The PH domain-containing protein from Mesonia poses a mixed chemical problem. Its site is mostly helical, with aromatic and aliphatic side chains lying among lysines, arginines and glutamates, so a binder has to cover greasy surface while accommodating the charges beside it.

The target sequence is: MNDKSQAIFLHDDEHNISHKRNTNELEHWVSHLIFIQKEINYLHKLCKAYKGKEYYFLTIELDRKNIQNQQLISTLDKYSKSRDLLNECDDMECDRLFIHHHEIYRSKYFRFISEYREIKENLFNLIT

The starting design, a 64-residue minibinder, is: DDDDDDDFDKSFEDFEEELEYLFEQLVESVESGDPSALNRVVRRLMRVMRKPEREFDRVWKNLR

None of these binders has been made or tested, and all structures and binding effects are computed predictions. At the start, the binder's first helix lies along target F35 and Y42, while its second runs from target F124 past R117 to F110. Each mutant is built on the working design, the best so far, and compared with it.

The predicted verdict on D2I+F15L is a neutral change. Binder position 2, in the opening loop, has no steady contact with the target as either residue. Position 15, in the first helix, rests against target F35 as phenylalanine or leucine, which suggests that this contact does not need an aromatic ring. The starting design remains the working design.

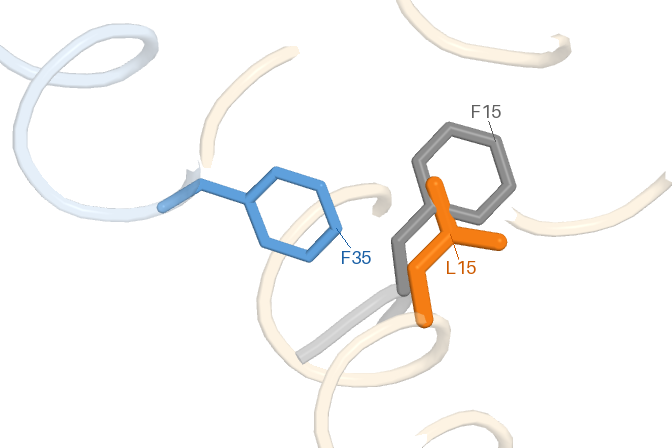
F15L beside target F35, with the old side chain gray, the new one orange and the target residue blue. Here and below, any dashes link polar atoms that lie close in one sampled model; only those that persist from model to model count as bonds in the text.

D2S+F8M seems not to matter for predicted binding. Serine at binder position 2 finds no lasting partner either. Further along the loop, methionine takes over the contact of F8 with target H28, so a flexible nonpolar chain appears to serve about as well as the ring. Neither replacement is kept.

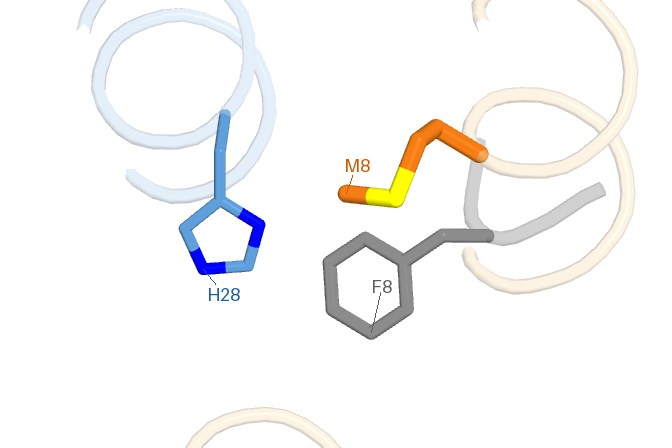
F8M beside target H28, with the old binder laid onto the new pose.

Once D2E+M49L is introduced, the modelled interaction persists essentially unaltered. Position 2 stays out of the interface. In the second helix, binder M49 lies against target E39, L43 and F124. Leucine loses L43, keeps the others and makes a backbone hydrogen bond to target K120, while binder F23 picks up target L46. These gains and losses may cancel, and the working design stands.

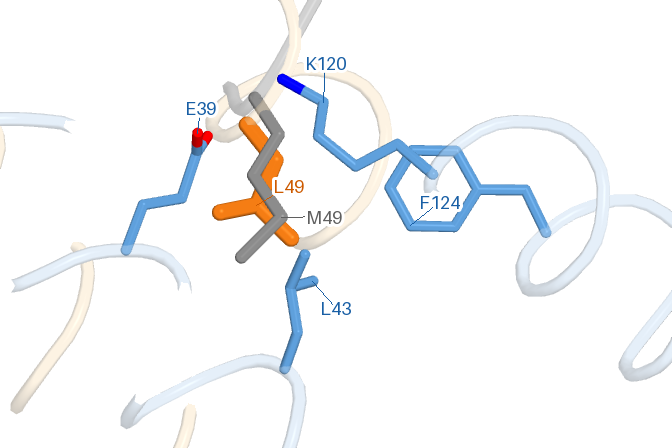
M49L among target E39, L43, K120 and F124.

Bearing E53D+V59Y, the binder is predicted to bind much more strongly. Both positions are in the second helix. Binder E53 has a salt bridge to target K120 and a backbone hydrogen bond to target R117. The shorter aspartate gives up that hydrogen bond but pairs its charge with both basic residues, although it is still near the like charge of target E121. Binder V59 grazes target H28, the tyrosine only grazes target E25, and binder F56 gains target I113. Better charge pairing is a plausible cause, but the two replacements cannot be credited separately. Both enter the working design.

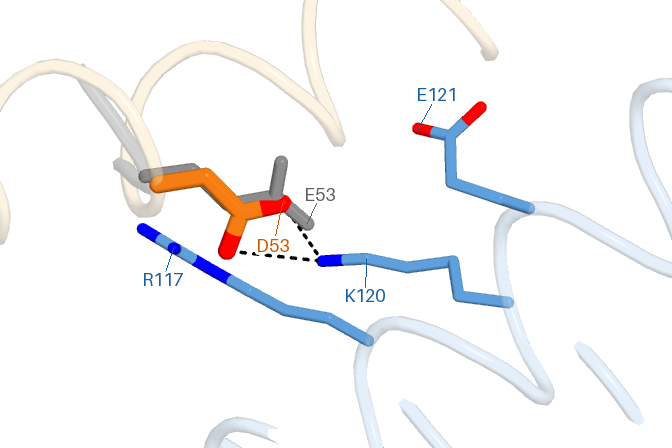
E53D with target R117, K120 and E121.

For F8N+D53W, the prediction is a large setback. Asparagine in the loop lets go of target H28. Tryptophan at 53 lies against target H32, I113 and R117 but cannot form the salt bridges to R117 and K120. The binder shifts, and its F56 and W60 both leave target F110. Added bulk seems a poor exchange for a matched charge, though the loop replacement may share the blame. The mutant is dropped.

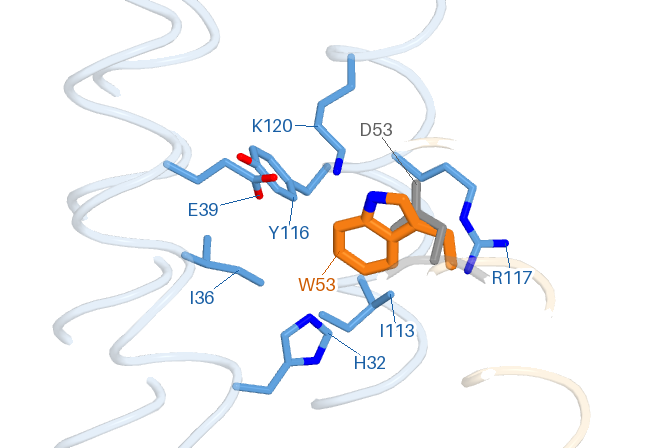
D53W among target residues including H32, I113, R117 and K120.

F12H appears to hurt predicted binding severely. Binder F12, in the first helix, covers target S31, H32 and F35, whereas histidine holds no steady contact there. Binder F56 also loses target I113. A smaller, more polar ring probably gains too little from burial to stay on this patch. The working design keeps F12.

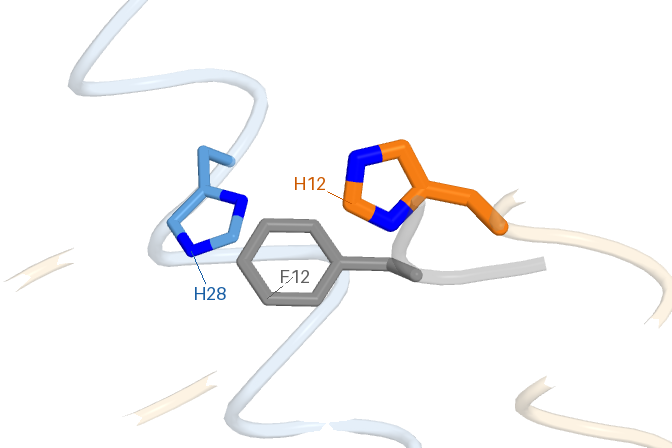
F12H near target H28, with the old binder laid onto the new pose.

With L45A in place, the computed interaction strengthens. Leucine at this second-helix position has no stable contact, yet the smaller alanine sits against target Y42. In the first helix, binder L22 now reaches Y42 too, and binder L19 adds target K38 and E39. Removing bulk may let both helices settle around the tyrosine. A45 joins the working design.

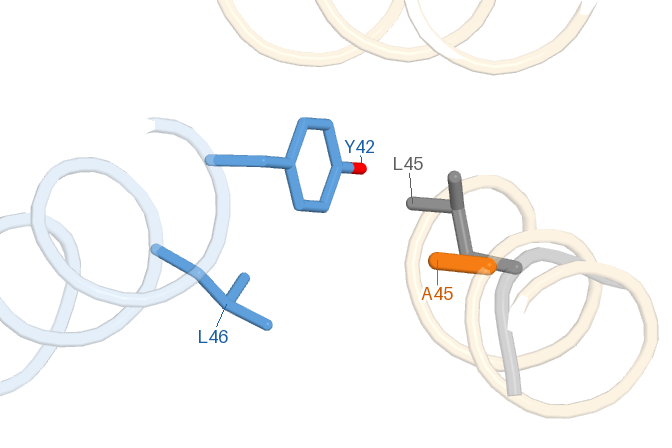
L45A beside target Y42 and L46.

Carrying F12A, the binder is expected to bind less strongly. Alanine still touches target F35 but no longer covers target S31 and H32. The binder moves, bringing its D53 near the like charge of target E39. Taken with the histidine result, this suggests that position 12 needs both size and nonpolar character. F12 stays.

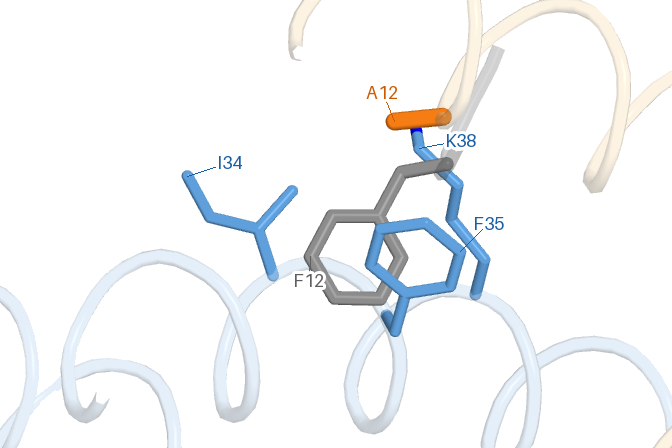
F12A with target I34, F35 and K38, the old binder laid onto the new pose.

L22V amounts to a major predicted setback. Binder L22 reaches target Y42 from the first helix, and valine does not. The binder changes position, its L26 losing target Y42 and K45 and its L38 losing target Y50. Valine is also nonpolar, but it is shorter, branches next to the backbone and is less at home in a helix, any of which could undo this packing. Leucine is retained.

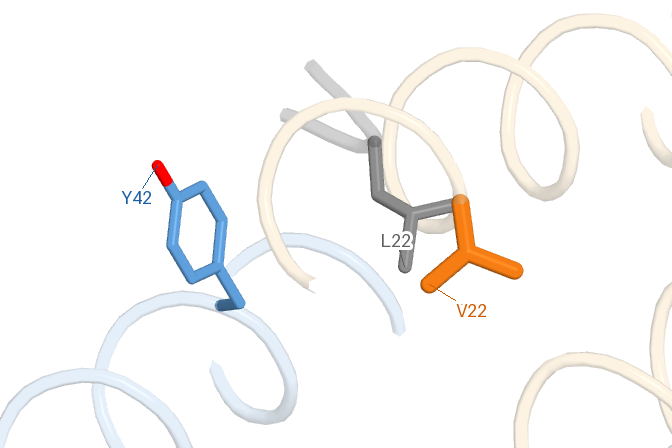
L22V beside target Y42.

L26I+D53P looks very harmful to modelled binding. In the first helix, binder L26 spans target Y42, K45 and L46, while isoleucine only brushes L46. Proline at 53 removes the salt bridges to target R117 and K120 and, lacking a backbone amide hydrogen, may distort the second helix. The binder shifts, and its L19 comes off target K38 and E39. Either replacement could be costly, and neither is kept.

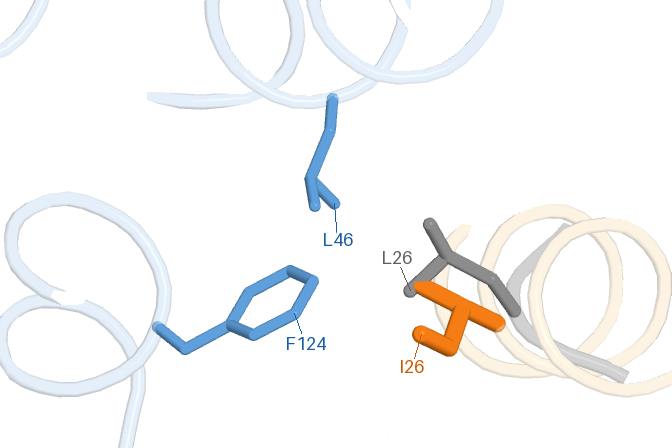
L26I with target L46 and F124, the old binder laid onto the new pose.

Once L26T+A45L is introduced, the predicted interaction weakens. The small, polar threonine reduces the broad packing of binder L26 to a glancing touch on target L46. Restoring leucine at binder position 45 loses that position's contact with target Y42, and binder L22 and M49 leave the tyrosine as well. This fits the idea that bulk at 45 obstructs packing, though threonine may add its own cost. The working design is unchanged.

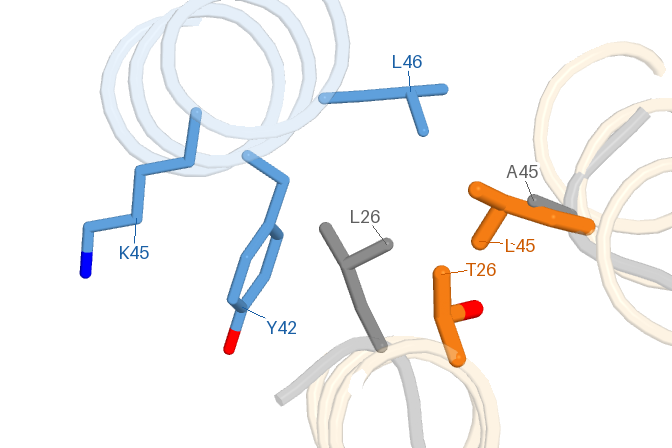
L26T+A45L with target Y42, K45 and L46.

With R50P, the binder is predicted to bind far less strongly. Binder R50, in the second helix, forms a salt bridge with target E121. The mutant cannot be placed on the target with confidence, so there are no new contacts to interpret. Proline both removes the charge and tends to break helices, and either effect could be responsible. R50 stays.

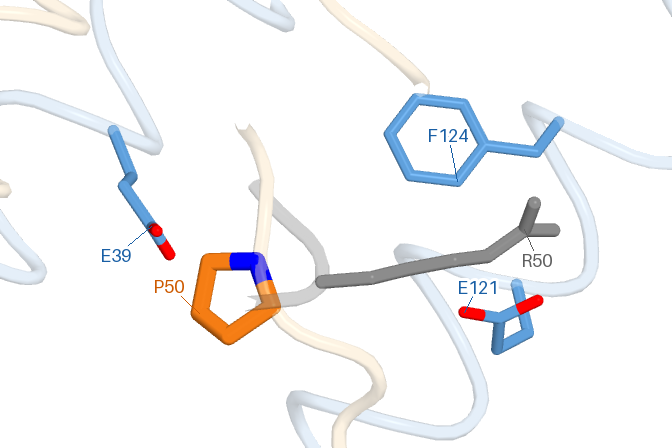
R50P near target E39, E121 and F124, with the mutant laid onto the earlier design's pose.

The computed result for E16L+L22A is a large step backward. Both replacements are in the first helix. Leucine at 16 still lies against target F35 and K38 but gives up the glutamate's salt bridge to K38. Alanine at 22 falls short of target Y42, and binder L26 again loses target Y42 and K45. The resemblance to L22V points to lost reach at 22, leaving the value of the salt bridge unresolved. The mutant is set aside.

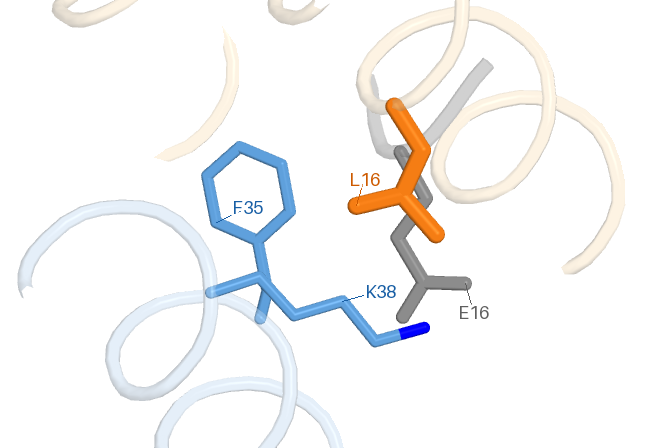
E16L beside target F35 and K38.

L19R+A45G seems to damage predicted binding badly. Binder L19 sits among target F35, K38, E39 and Y42, and binder A45 also touches Y42. No reliable bound arrangement emerges for the mutant, so any explanation rests on general chemistry. Arginine would put a long, charged chain into a closely packed spot, while glycine would remove a contacting methyl group and could loosen the second helix. Neither is carried forward.

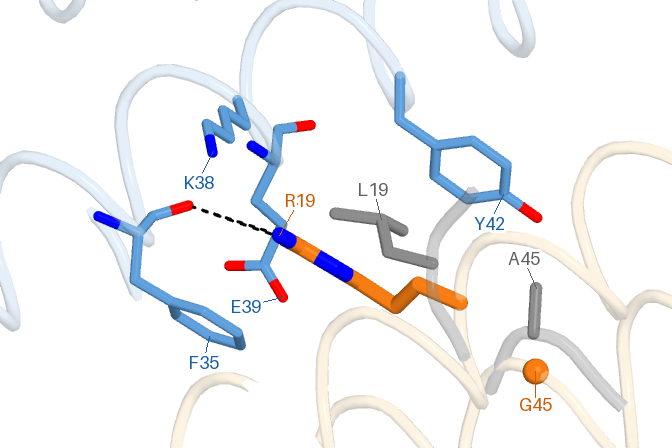
L19R+A45G with target F35, K38, E39 and Y42.

When N39L+W60Q is introduced, the modelled interaction grows stronger. In the second helix, binder N39 has no steady partner, and leucine there just brushes target I127 and T128. Further along, glutamine at 60 keeps the tryptophan's contact with target F110 but releases target E25. Binder Y59 now lies against E25 and hydrogen bonds to both it and target W29. The smaller neighbor may give the tyrosine room, though a contribution from L39 cannot be excluded. Both replacements join the working design.

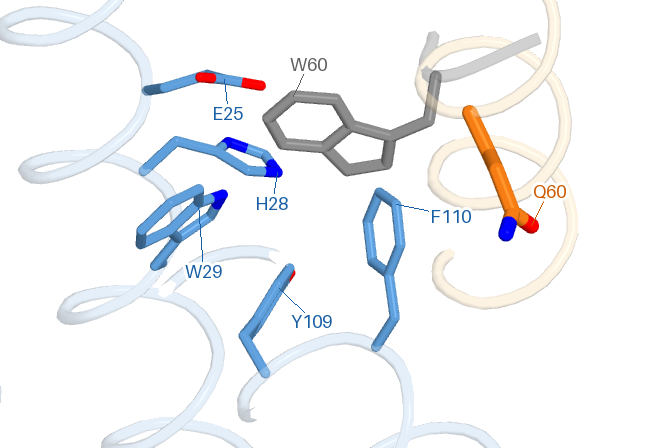
W60Q among target E25, H28, W29, Y109 and F110.

Bearing F15I+V30I, the binder is expected to bind with about the same strength. In the first helix, isoleucine at 15 keeps the contact with target F35, as leucine does. Isoleucine at 30 turns a light touch on target A49 into packing against K45 and A49, and binder E20 gains a salt bridge to target K38. Losses elsewhere may offset this, as binder L22, F23 and F56 leave target Y42, N41 and H32, respectively. Neither replacement is adopted.

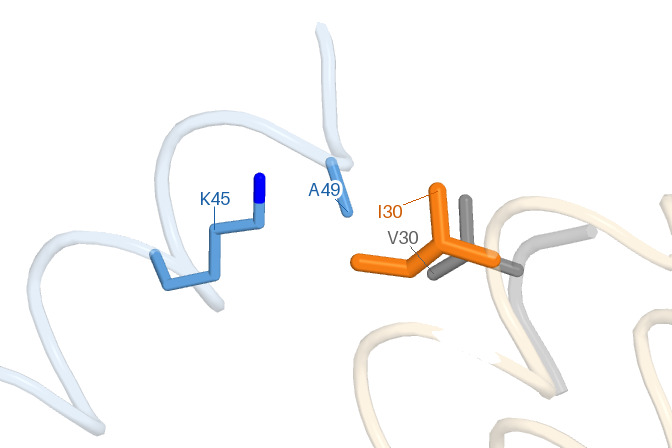
V30I beside target K45 and A49.

The best design overall carries N39L+L45A+E53D+V59Y+W60Q. It is predicted to bind far better than the start, and its interface is modelled with confidence.

Its sequence is: DDDDDDDFDKSFEDFEEELEYLFEQLVESVESGDPSALLRVVRRAMRVMRKPDREFDRYQKNLR

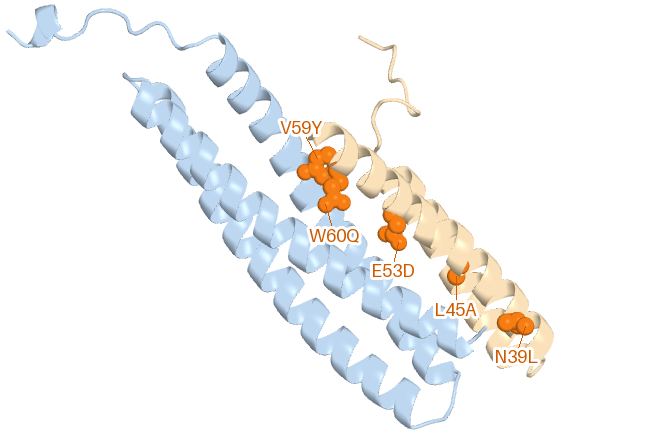
The whole final complex, with the target pale blue, the binder pale orange and the side chains that differ from the start shown as orange spheres.

The predictions favor a binder that presents a closely fitted nonpolar face to target F35 and Y42. That means a large hydrophobic ring at binder position 12, leucines at 19, 22 and 26, and a small alanine at 45. The evidence is firmest at 12, 22 and 45, which are each replaced alone. Binder positions 15 and 49 tolerate the other sizable nonpolar residues tried, and position 2 appears indifferent.

Along the second helix, the favored design matches the target's charges, with binder D53 pairing with target R117 and K120, binder D57 with R117, and binder R50 with target E121. Beyond these, binder F56 covers target H32, Y109, F110 and I113, and binder Y59, with glutamine beside it, hydrogen bonds to target E25 and W29. The predictions argue against shrinking the side chains at 12 and 22, restoring bulk at 45 or putting proline at 50. On the less direct evidence of paired replacements, they also discourage branching next to the backbone at 26, arginine at 19 together with glycine at 45, and giving up the acid at 53.